An asparagine sits near the start of a helix in the redox-sensing transcriptional repressor Rex, offering hydrogen bonds from both its side chain and its backbone. That residue is our landmark on the target, and our binder is a three-helix miniprotein of 72 residues. Every structure and effect here is a computed prediction, unconfirmed by experiment.

Here is the target sequence: MTRNSRPSPAPTPAAAPPRGVPEATVARLPLYLRALTNLAERGVATVSSEELAVSAGVNSAKLRKDLSYLGSYGTRGVGYEVDFLRHQISREIGLTQDWAVVIVGIGNLGHALANYGGFASRGFRIAALVDADPNRVGELVAGLKVRHADELEQVVEELGIAIGVVATPARAAQPVCDRLVAAGVTSILNFAPAIVQVPEGVDLRKVDLSTELQILAYHEQRKNGAALALTAEQAAELAEAVNG

And here is the starting binder: SEEEKDRLLDEFSYEALDIFIEAKSLEELRREFRPLRRKVRENYEPDEERAIILRTIMKILERMLKIVLANQ

Computed backbone of the complex, before any changes:
Amino acid sequence: MTRNSRPSPAPTPAAAPPRGVPEATVARLPLYLRALTNLAERGVATVSSEELAVSAGVNSAKLRKDLSYLGSYGTRGVGYEVDFLRHQISREIGLTQDWAVVIVGIGNLGHALANYGGFASRGFRIAALVDADPNRVGELVAGLKVRHADELEQVVEELGIAIGVVATPARAAQPVCDRLVAAGVTSILNFAPAIVQVPEGVDLRKVDLSTELQILAYHEQRKNGAALALTAEQAAELAEAVNG
Amino acid sequence: SEEEKDRLLDEFSYEALDIFIEAKSLEELRREFRPLRRKVRENYEPDEERAIILRTIMKILERMLKIVLANQ
Repeated sequence: MTRNSRPSPAPTPAAAPPRGVPEATVARLPLYLRALTNLAERGVATVSSEELAVSAGVNSAKLRKDLSYLGSYGTRGVGYEVDFLRHQISREIGLTQDWAVVIVGIGNLGHALANYGGFASRGFRIAALVDADPNRVGELVAGLKVRHADELEQVVEELGIAIGVVATPARAAQPVCDRLVAAGVTSILNFAPAIVQVPEGVDLRKVDLSTELQILAYHEQRKNGAALALTAEQAAELAEAVNG
Repeated sequence: SEEEKDRLLDEFSYEALDIFIEAKSLEELRREFRPLRRKVRENYEPDEERAIILRTIMKILERMLKIVLANQ
């Protein structure tokens, strides 16, 4: 009797980053890529570690160590070649491959997210929009026709959806997450105003827009409070001048 | 308690966002905000910072809805 060979895993793109790059370094790579892209747009061919670090908002020793994990050491007295380094970083963080995204819930929040151009610049492609409301089905939003939520599983399979964005009302958030997980989606970004649960192996990120609104409102009310206080002071000065 | 008032701030902020997500018009948004404004009056003094924050959130969401509807 012989040992069975292991089943072959499904093919994956070859753009996976090398093992051994620290998570903190990976988290800073988008900062470096943004800085390098700006430099490339200005026609800059080489950049010192100090200038790149300033542009990226990190210290230069940290930047040099981060880039050394990518095999990029620069040339003493010259620095880093901008286009070459951009390519290295893009490969490391997987930007040579679009990540297909479905947005579930095309109410006011979903409309805004579908029109947000920042996804494409970061390697994410909004590939589908779904909504449970028959009145929204067929609407053209950001160049995509809204499909009925009954098609969610078909959408995931047909388009190779990697990321589910939940932009539903609170009451639908958990059921939608459950369906995304059952369909095989393992990365979920929750914008809905609800706390949801997912099983082990699913990466769930909550974007708490309610907290961000509280912060924004806090700053706005302090501006209005100062304006109101000034108005009351101005009124008192005017009343005093009229009487006096 | 202060803990309960903080919990309600979060709860009412969630409710405001939930109403915004489904509103089809500014008129509908304002109508659906009325019960929430009542809850705010029932649970906070009018000049309390939490109450001011919640009223400001609702005004921000009204402005956001105008923008969203103009882009449709």

Residues numbered up to 72 will be the binder's, and those above 100 the target's. Our asparagine is Asn108, and it hydrogen-bonds to the backbone where the binder's first helix ends. That helix also runs past Pro169 and Pro193 to Gln214. The third helix lies along a target helix bearing Leu213, Ala217 and Tyr218. Each variant is built from the best design so far, which we will call the baseline, and compared with it.

We begin with Leu9Phe, Tyr14Asp and Ile53Gln, a combination predicted to be advantageous. In the first helix, Phe9 rests on Gln214 as the leucine did. Asp14 stays against Pro193 and forms a hydrogen bond to Ser210, which may offset its closeness to the negative Asp208. In the third helix, Gln53 keeps Tyr218 but trades Gln214 for Ala217 and a hydrogen bond to Gln221. We cannot divide the credit, and all three replacements enter the baseline.

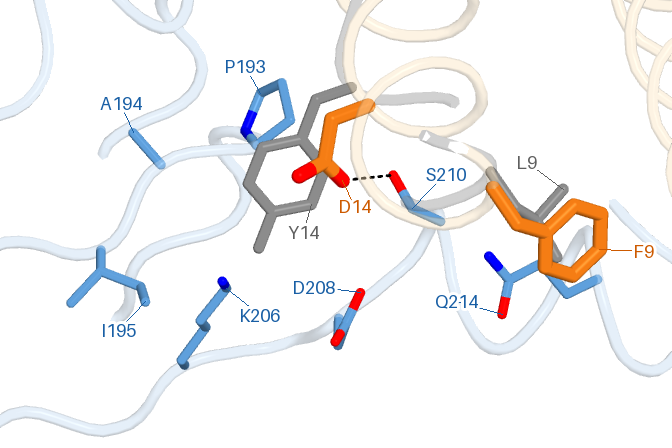
Tyr14Asp and Leu9Phe, with old side chains in gray, new ones in orange, and target residues including Pro193, Asp208, Ser210 and Gln214 in blue. The close-ups each come from a single predicted structure, whose polar contacts are dashed; some don't hold up in repeat predictions, and the text doesn't count them.

Now take Ser13Ala, Asp18Tyr and Ile67Phe. By the model, this variant is far less likely to bind, and it has no reliable placement on the target. In the baseline, Ser13 hydrogen-bonds to Gln214 and Asp18 to the backbone of Ala170, while Ile67 makes no lasting contact. Alanine has no hydroxyl and tyrosine is much bulkier than aspartate, so both bonds are plausibly lost.

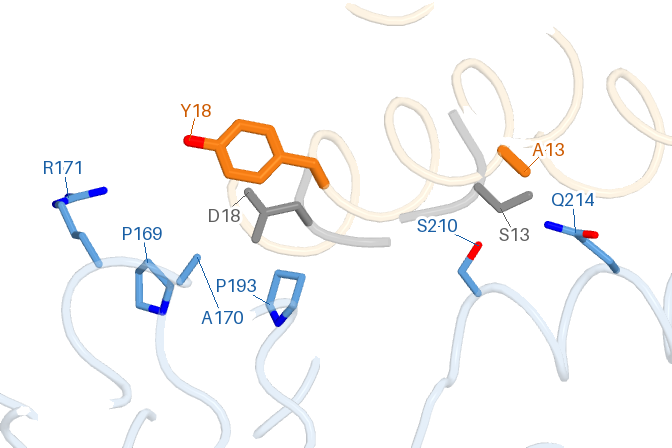
Asp18Tyr and Ser13Ala, shown with the target's Pro169, Ala170, Pro193 and Gln214.

Ile21Glu, Glu49Ala and Leu61Val together are predicted to be severely damaging. The complex is too uncertain to read, so we reason from the old contacts. Ile21 nestles among Leu109, Thr168, Pro169 and Pro193, where burying a charge would probably be costly. Alanine also cannot keep Glu49's salt bridge to Arg222, and valine shortens the side chain facing Leu213.

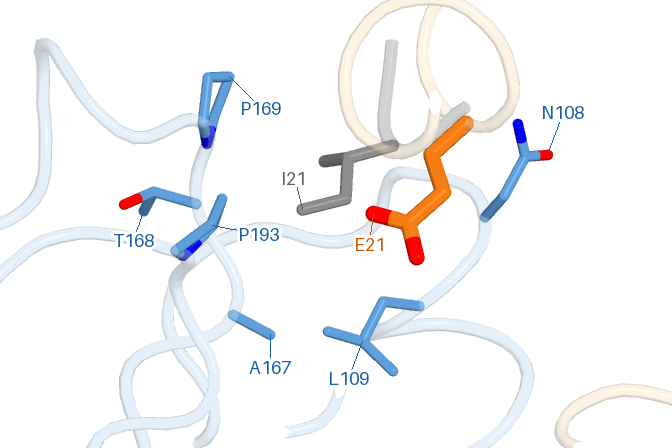
Ile21Glu, overlaid on the baseline pose, among the target's Asn108, Leu109, Pro169 and Pro193.

With Leu29Phe, Gln53Ile and Arg63Lys, the model finds the design more likely to bind. The restored isoleucine gives up the hydrogen bond to Gln221 and stays on Tyr218, while Glu49 regains Tyr218 and Ile60 regains Ala217. Perhaps the third helix sits more snugly. But position 53 has now changed in both directions within improved variants, and any contribution from positions 29 and 63 is invisible in the contacts. We carry all three forward.

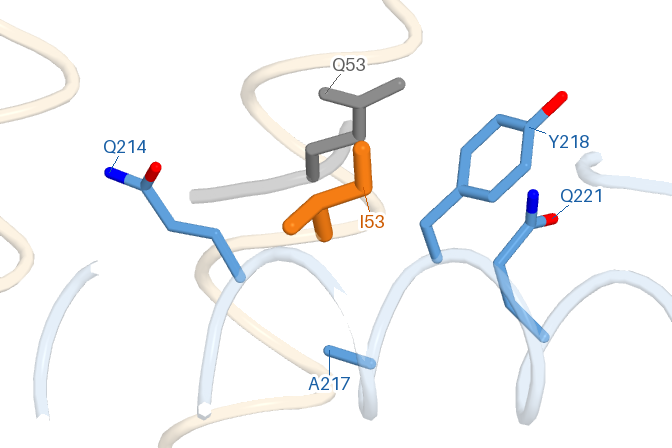
Gln53Ile beside the target's Gln214, Ala217, Tyr218 and Gln221.

Consider Arg37His, Ile57Val and Ile60Val, which are predicted to be damaging. Position 37, in the second helix, has no stable contact either way. Each valine is a carbon smaller than the isoleucine it replaces: Val57 keeps Leu213 but loses Gln214, and position 60 goes from resting on Leu216 and Ala217 to grazing Leu213 and Leu216. Looser packing between the helices is a likely explanation.

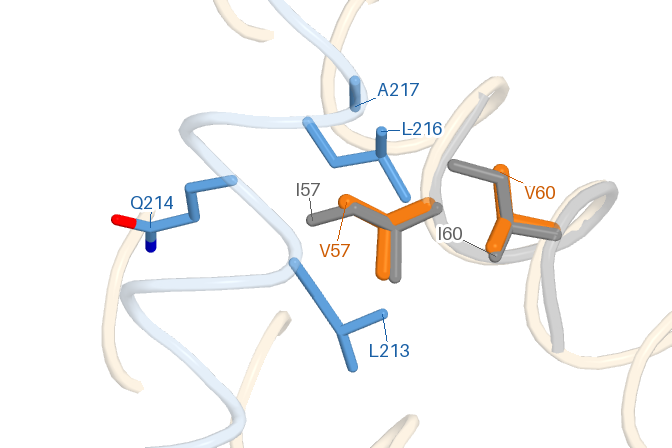
Ile57Val and Ile60Val opposite the target's Leu213, Gln214, Leu216 and Ala217.

The variant carrying Asp10His, Leu69Tyr and Gln72Ser is less likely to bind, by the model. Histidine loses the aspartate's hydrogen bond to Gln214. At the binder's tail, serine falls short of His111, Val68 comes off Asn108, and Tyr69 only skims that asparagine, as the leucine did. Losses at either end could be responsible.

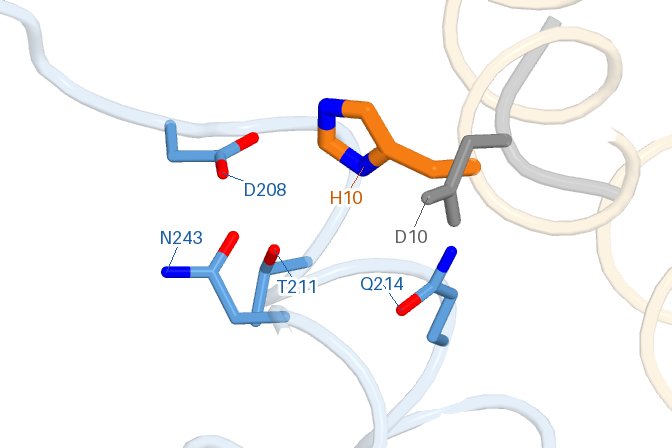
Asp10His with the target's Asp208, Thr211 and Gln214.

For Phe9Met, Asp18Glu and Thr56Val, the predicted effect is very damaging, and no trustworthy arrangement emerges. The baseline has Phe9 on Gln214, Thr56 on Ala217 and Glu220, and Asp18 tucked against Pro169 and Pro193 as it bonds to the Ala170 backbone. Glutamate keeps the charge but adds length, so reach may matter there, although the other replacements could equally be the cause.

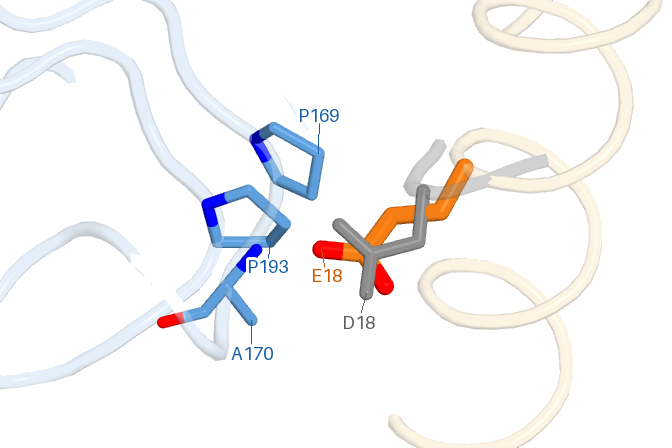
Asp18Glu, superimposed on the baseline pose, near the target's Pro169, Ala170 and Pro193.

Next come Asp10Ala, Glu22Arg and Ile57Glu, and the model makes binding much less likely. Ala10 cannot hydrogen-bond to Gln214 as the aspartate did. Arg22 still touches Pro169, but reversing the charge ends the salt bridge with Arg171. Glu57 loses Gln214 and sets a carboxylate against the nonpolar Leu213, presumably a poor exchange for being in water.

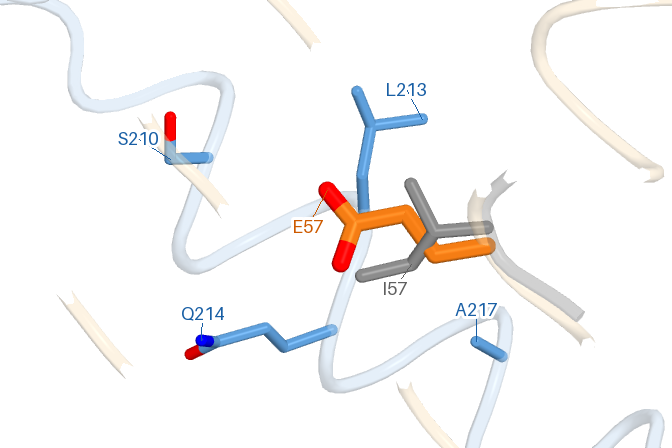
Ile57Glu facing the target's Ser210, Leu213, Gln214 and Ala217.

Phe20Trp, Phe33Leu and Tyr44Phe are predicted to be advantageous as a group. Trp20 preserves the backbone hydrogen bond and the packing with Asn108, and its larger ring system also reaches Leu109, although neighbouring Ile21 loses Thr168. The added nonpolar contact is a reasonable explanation. Still, positions 33 and 44, which do not consistently touch the target, could act through the binder's fold. All three join the baseline.

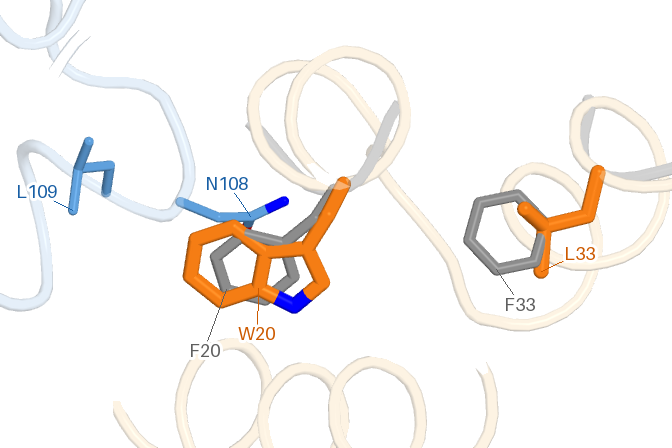
Phe20Trp and Phe33Leu, with the target's Asn108 and Leu109.

Turn to Phe9Asn, Ala23Ser and Leu61Val, which leave the design far less likely to bind in the model. Ser23 retains the hydrogen bond to Asn108, as we might expect of a bond made by the backbone. The smaller Asn9 and Val61, however, only brush Gln214 and Leu213 respectively, and Glu49 slips off Tyr218. Both variants containing Val61 fare badly, suggesting that leucine's reach is useful.

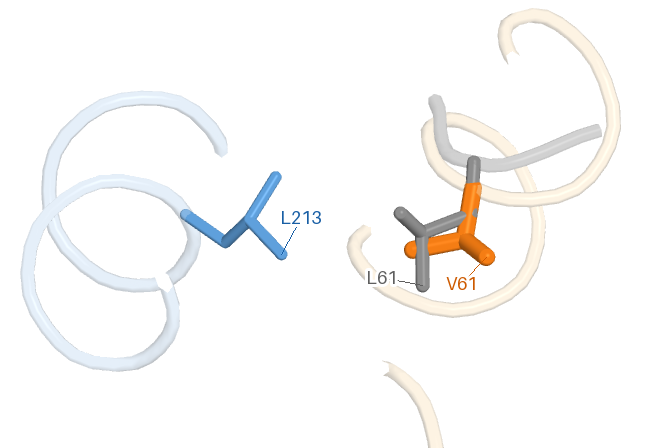
Leu61Val next to the target's Leu213.

Combining Leu17Ile, Thr56Ile and Ile57Glu is predicted to be highly damaging, with no dependable complex to inspect. In the baseline, Leu17 lies on Pro193 and Leu209, Thr56 on Ala217 and Glu220, and Ile57 on Leu213 and Gln214. A charge at position 57 is again a suspect, though altered branching at 17 or added bulk at 56 may contribute.

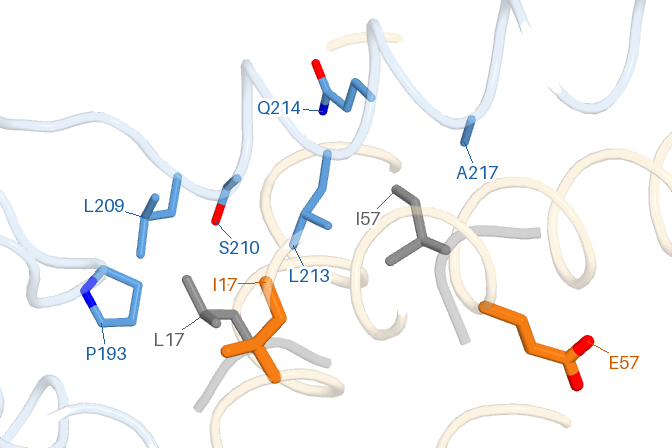
Ile57Glu and Leu17Ile, overlaid on the baseline pose, with the target's Pro193, Leu209, Leu213 and Gln214.

What about Leu17Val, Ile57Val and Leu61Tyr? By the model, binding becomes much less likely. Val17 keeps its partners and adds Ser210, and Tyr61 still meets Leu213, but Val57 loses that leucine. The whole binder shifts, breaking Asp10's hydrogen bond to Gln214 and bringing Lys24 near the similarly charged Arg136. Resizing these central side chains seems to change how the binder seats.

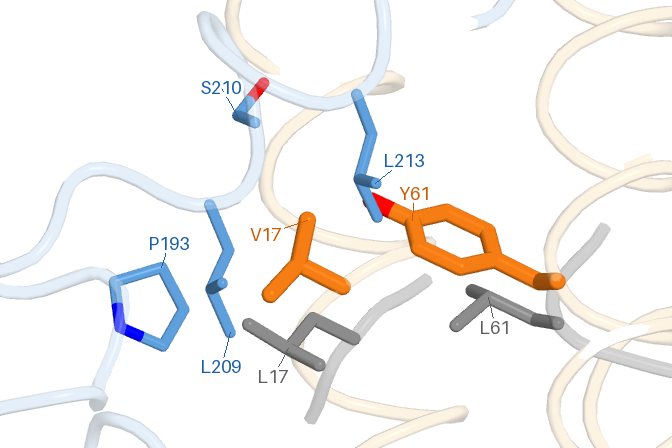
Leu17Val and Leu61Tyr alongside the target's Pro193, Leu209, Ser210 and Leu213.

The replacements Glu22Lys, Glu49Arg and Ile53Asn are predicted to be strongly damaging. Lys22, like the arginine earlier, keeps Pro169 and forfeits the salt bridge to Arg171. Arg49 leaves Tyr218, and Asn53 makes only glancing contact with Ala217, Tyr218 and Gln221. The cost probably comes from the lost charge pair, the thinner packing on the tyrosine, or both.

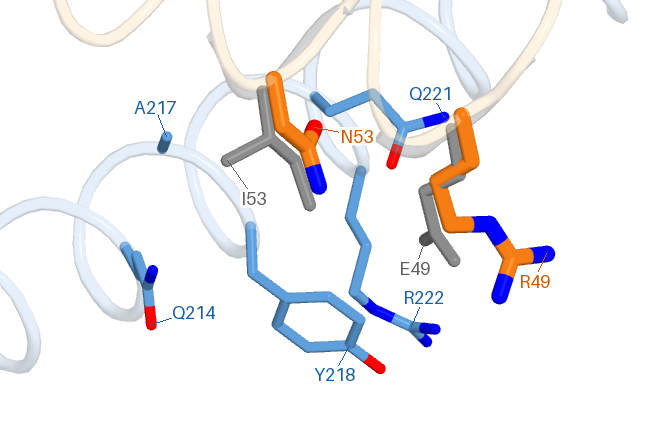
Ile53Asn and Glu49Arg near the target's Ala217, Tyr218, Gln221 and Arg222.

With Phe9Tyr, Ile57Pro and Leu65Ile, we get a variant that the model finds far less likely to bind. Tyr9 and Ile65 keep their respective partners, Gln214 and Asn108. Pro57 stays on Leu213 and swaps Gln214 for Ala217, but proline lacks the amide hydrogen that a helix relies on. A distorted third helix could explain why Glu49 loses Tyr218 and Ile60 loses Ala217.

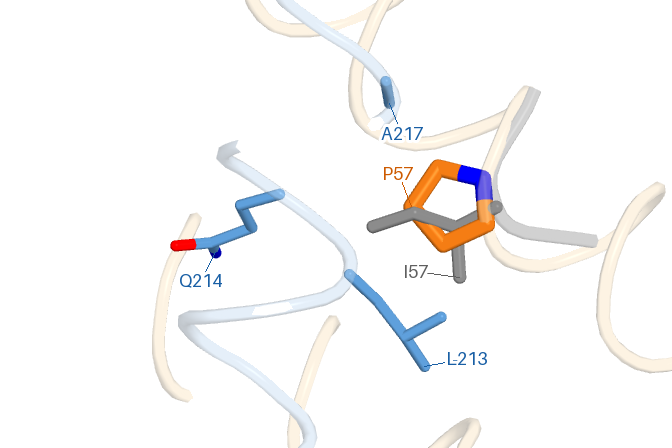
Ile57Pro opposite the target's Leu213, Gln214 and Ala217.

Now look at Ile21Val, Leu65Ala and Leu69Phe, a set predicted to be severely damaging. Val21 holds its backbone hydrogen bond with Asn108 yet loses Leu109, Pro169 and Pro193. Ala65 no longer reaches Asn108, and Gln72 leaves His111. Phe69 does settle against Asn108, but that apparently cannot make up for the packing lost around it.

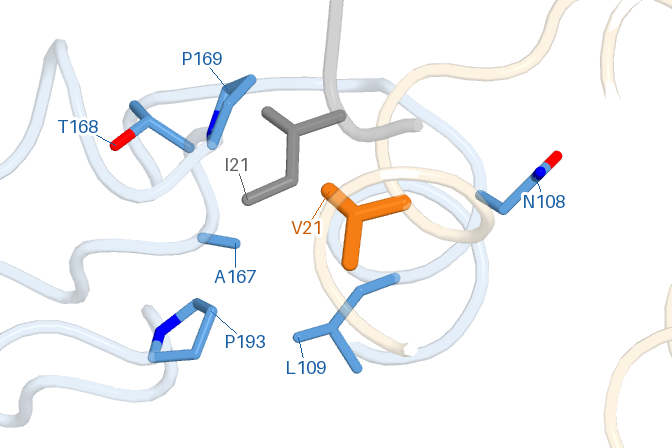
Ile21Val among the target's Asn108, Leu109, Thr168, Pro169 and Pro193.

Phe9Gln, Glu22Asp and Thr56Trp make binding less likely, according to the model. Yet Gln9 adds a hydrogen bond to Gln214, and Trp56 extends beyond Ala217 and Glu220 to Gln221 and Asn224. The shorter Asp22, meanwhile, keeps its charge but loses the salt bridge to Arg171. That loss may outweigh the gains, so added contacts need not mean a better design.

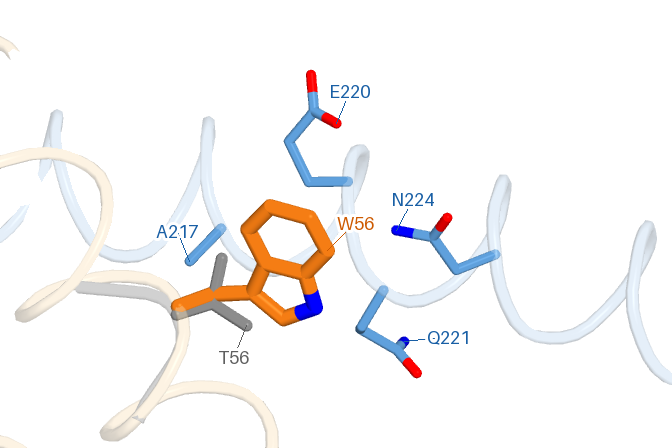
Thr56Trp with the target's Ala217, Glu220, Gln221 and Asn224.

The best design overall is therefore the baseline that acquired Trp20, and by the model it is far more likely to bind than the start, with a confidently predicted interface. It carries Leu9Phe, Tyr14Asp, Phe20Trp, Leu29Phe, Phe33Leu, Tyr44Phe and Arg63Lys, with position 53 back at isoleucine.

Here is its sequence: SEEEKDRLFDEFSDEALDIWIEAKSLEEFRRELRPLRRKVRENFEPDEERAIILRTIMKILEKMLKIVLANQ

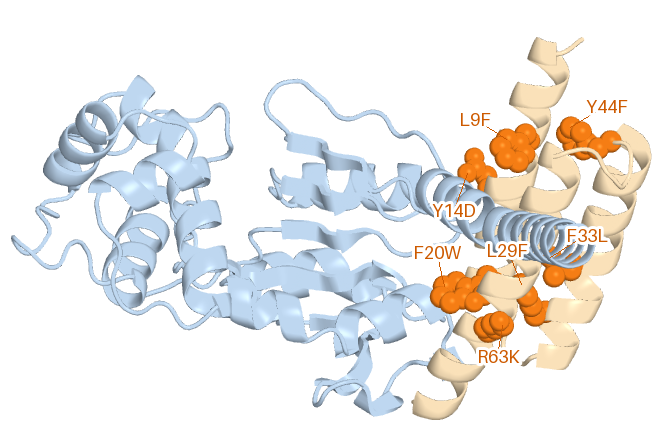
The whole final complex, with the target in pale blue, the binder in pale orange, and side chains that differ from the start as orange spheres.

So what does Rex want from a binder? Because the replacements come in groups, each preference is an inference. Around Asn108, the predictions favor backbone hydrogen bonds from binder positions 20, 21 and 23, supported by a large aromatic at 20 and an isoleucine at 21 that reaches Leu109, Pro169 and Pro193. They favor full-sized aliphatic side chains through the middle: Leu17 on Pro193 and Leu209, Ile57 and Leu61 on Leu213, and Ile60 on Leu216 and Ala217. Phe9 covers Gln214, and Ile53 covers Tyr218, where glutamine also appears tolerated.

Around that core, they favor polar groups of suitable length and charge: Asp10 and Ser13 for Gln214, Asp14 for Ser210, Asp18 for the Ala170 backbone, and Glu22 for Arg171. They argue against a charge at 21 or 57, a proline within the third helix, a positive or shortened side chain at 22, and trimming the central leucines and isoleucines to valine.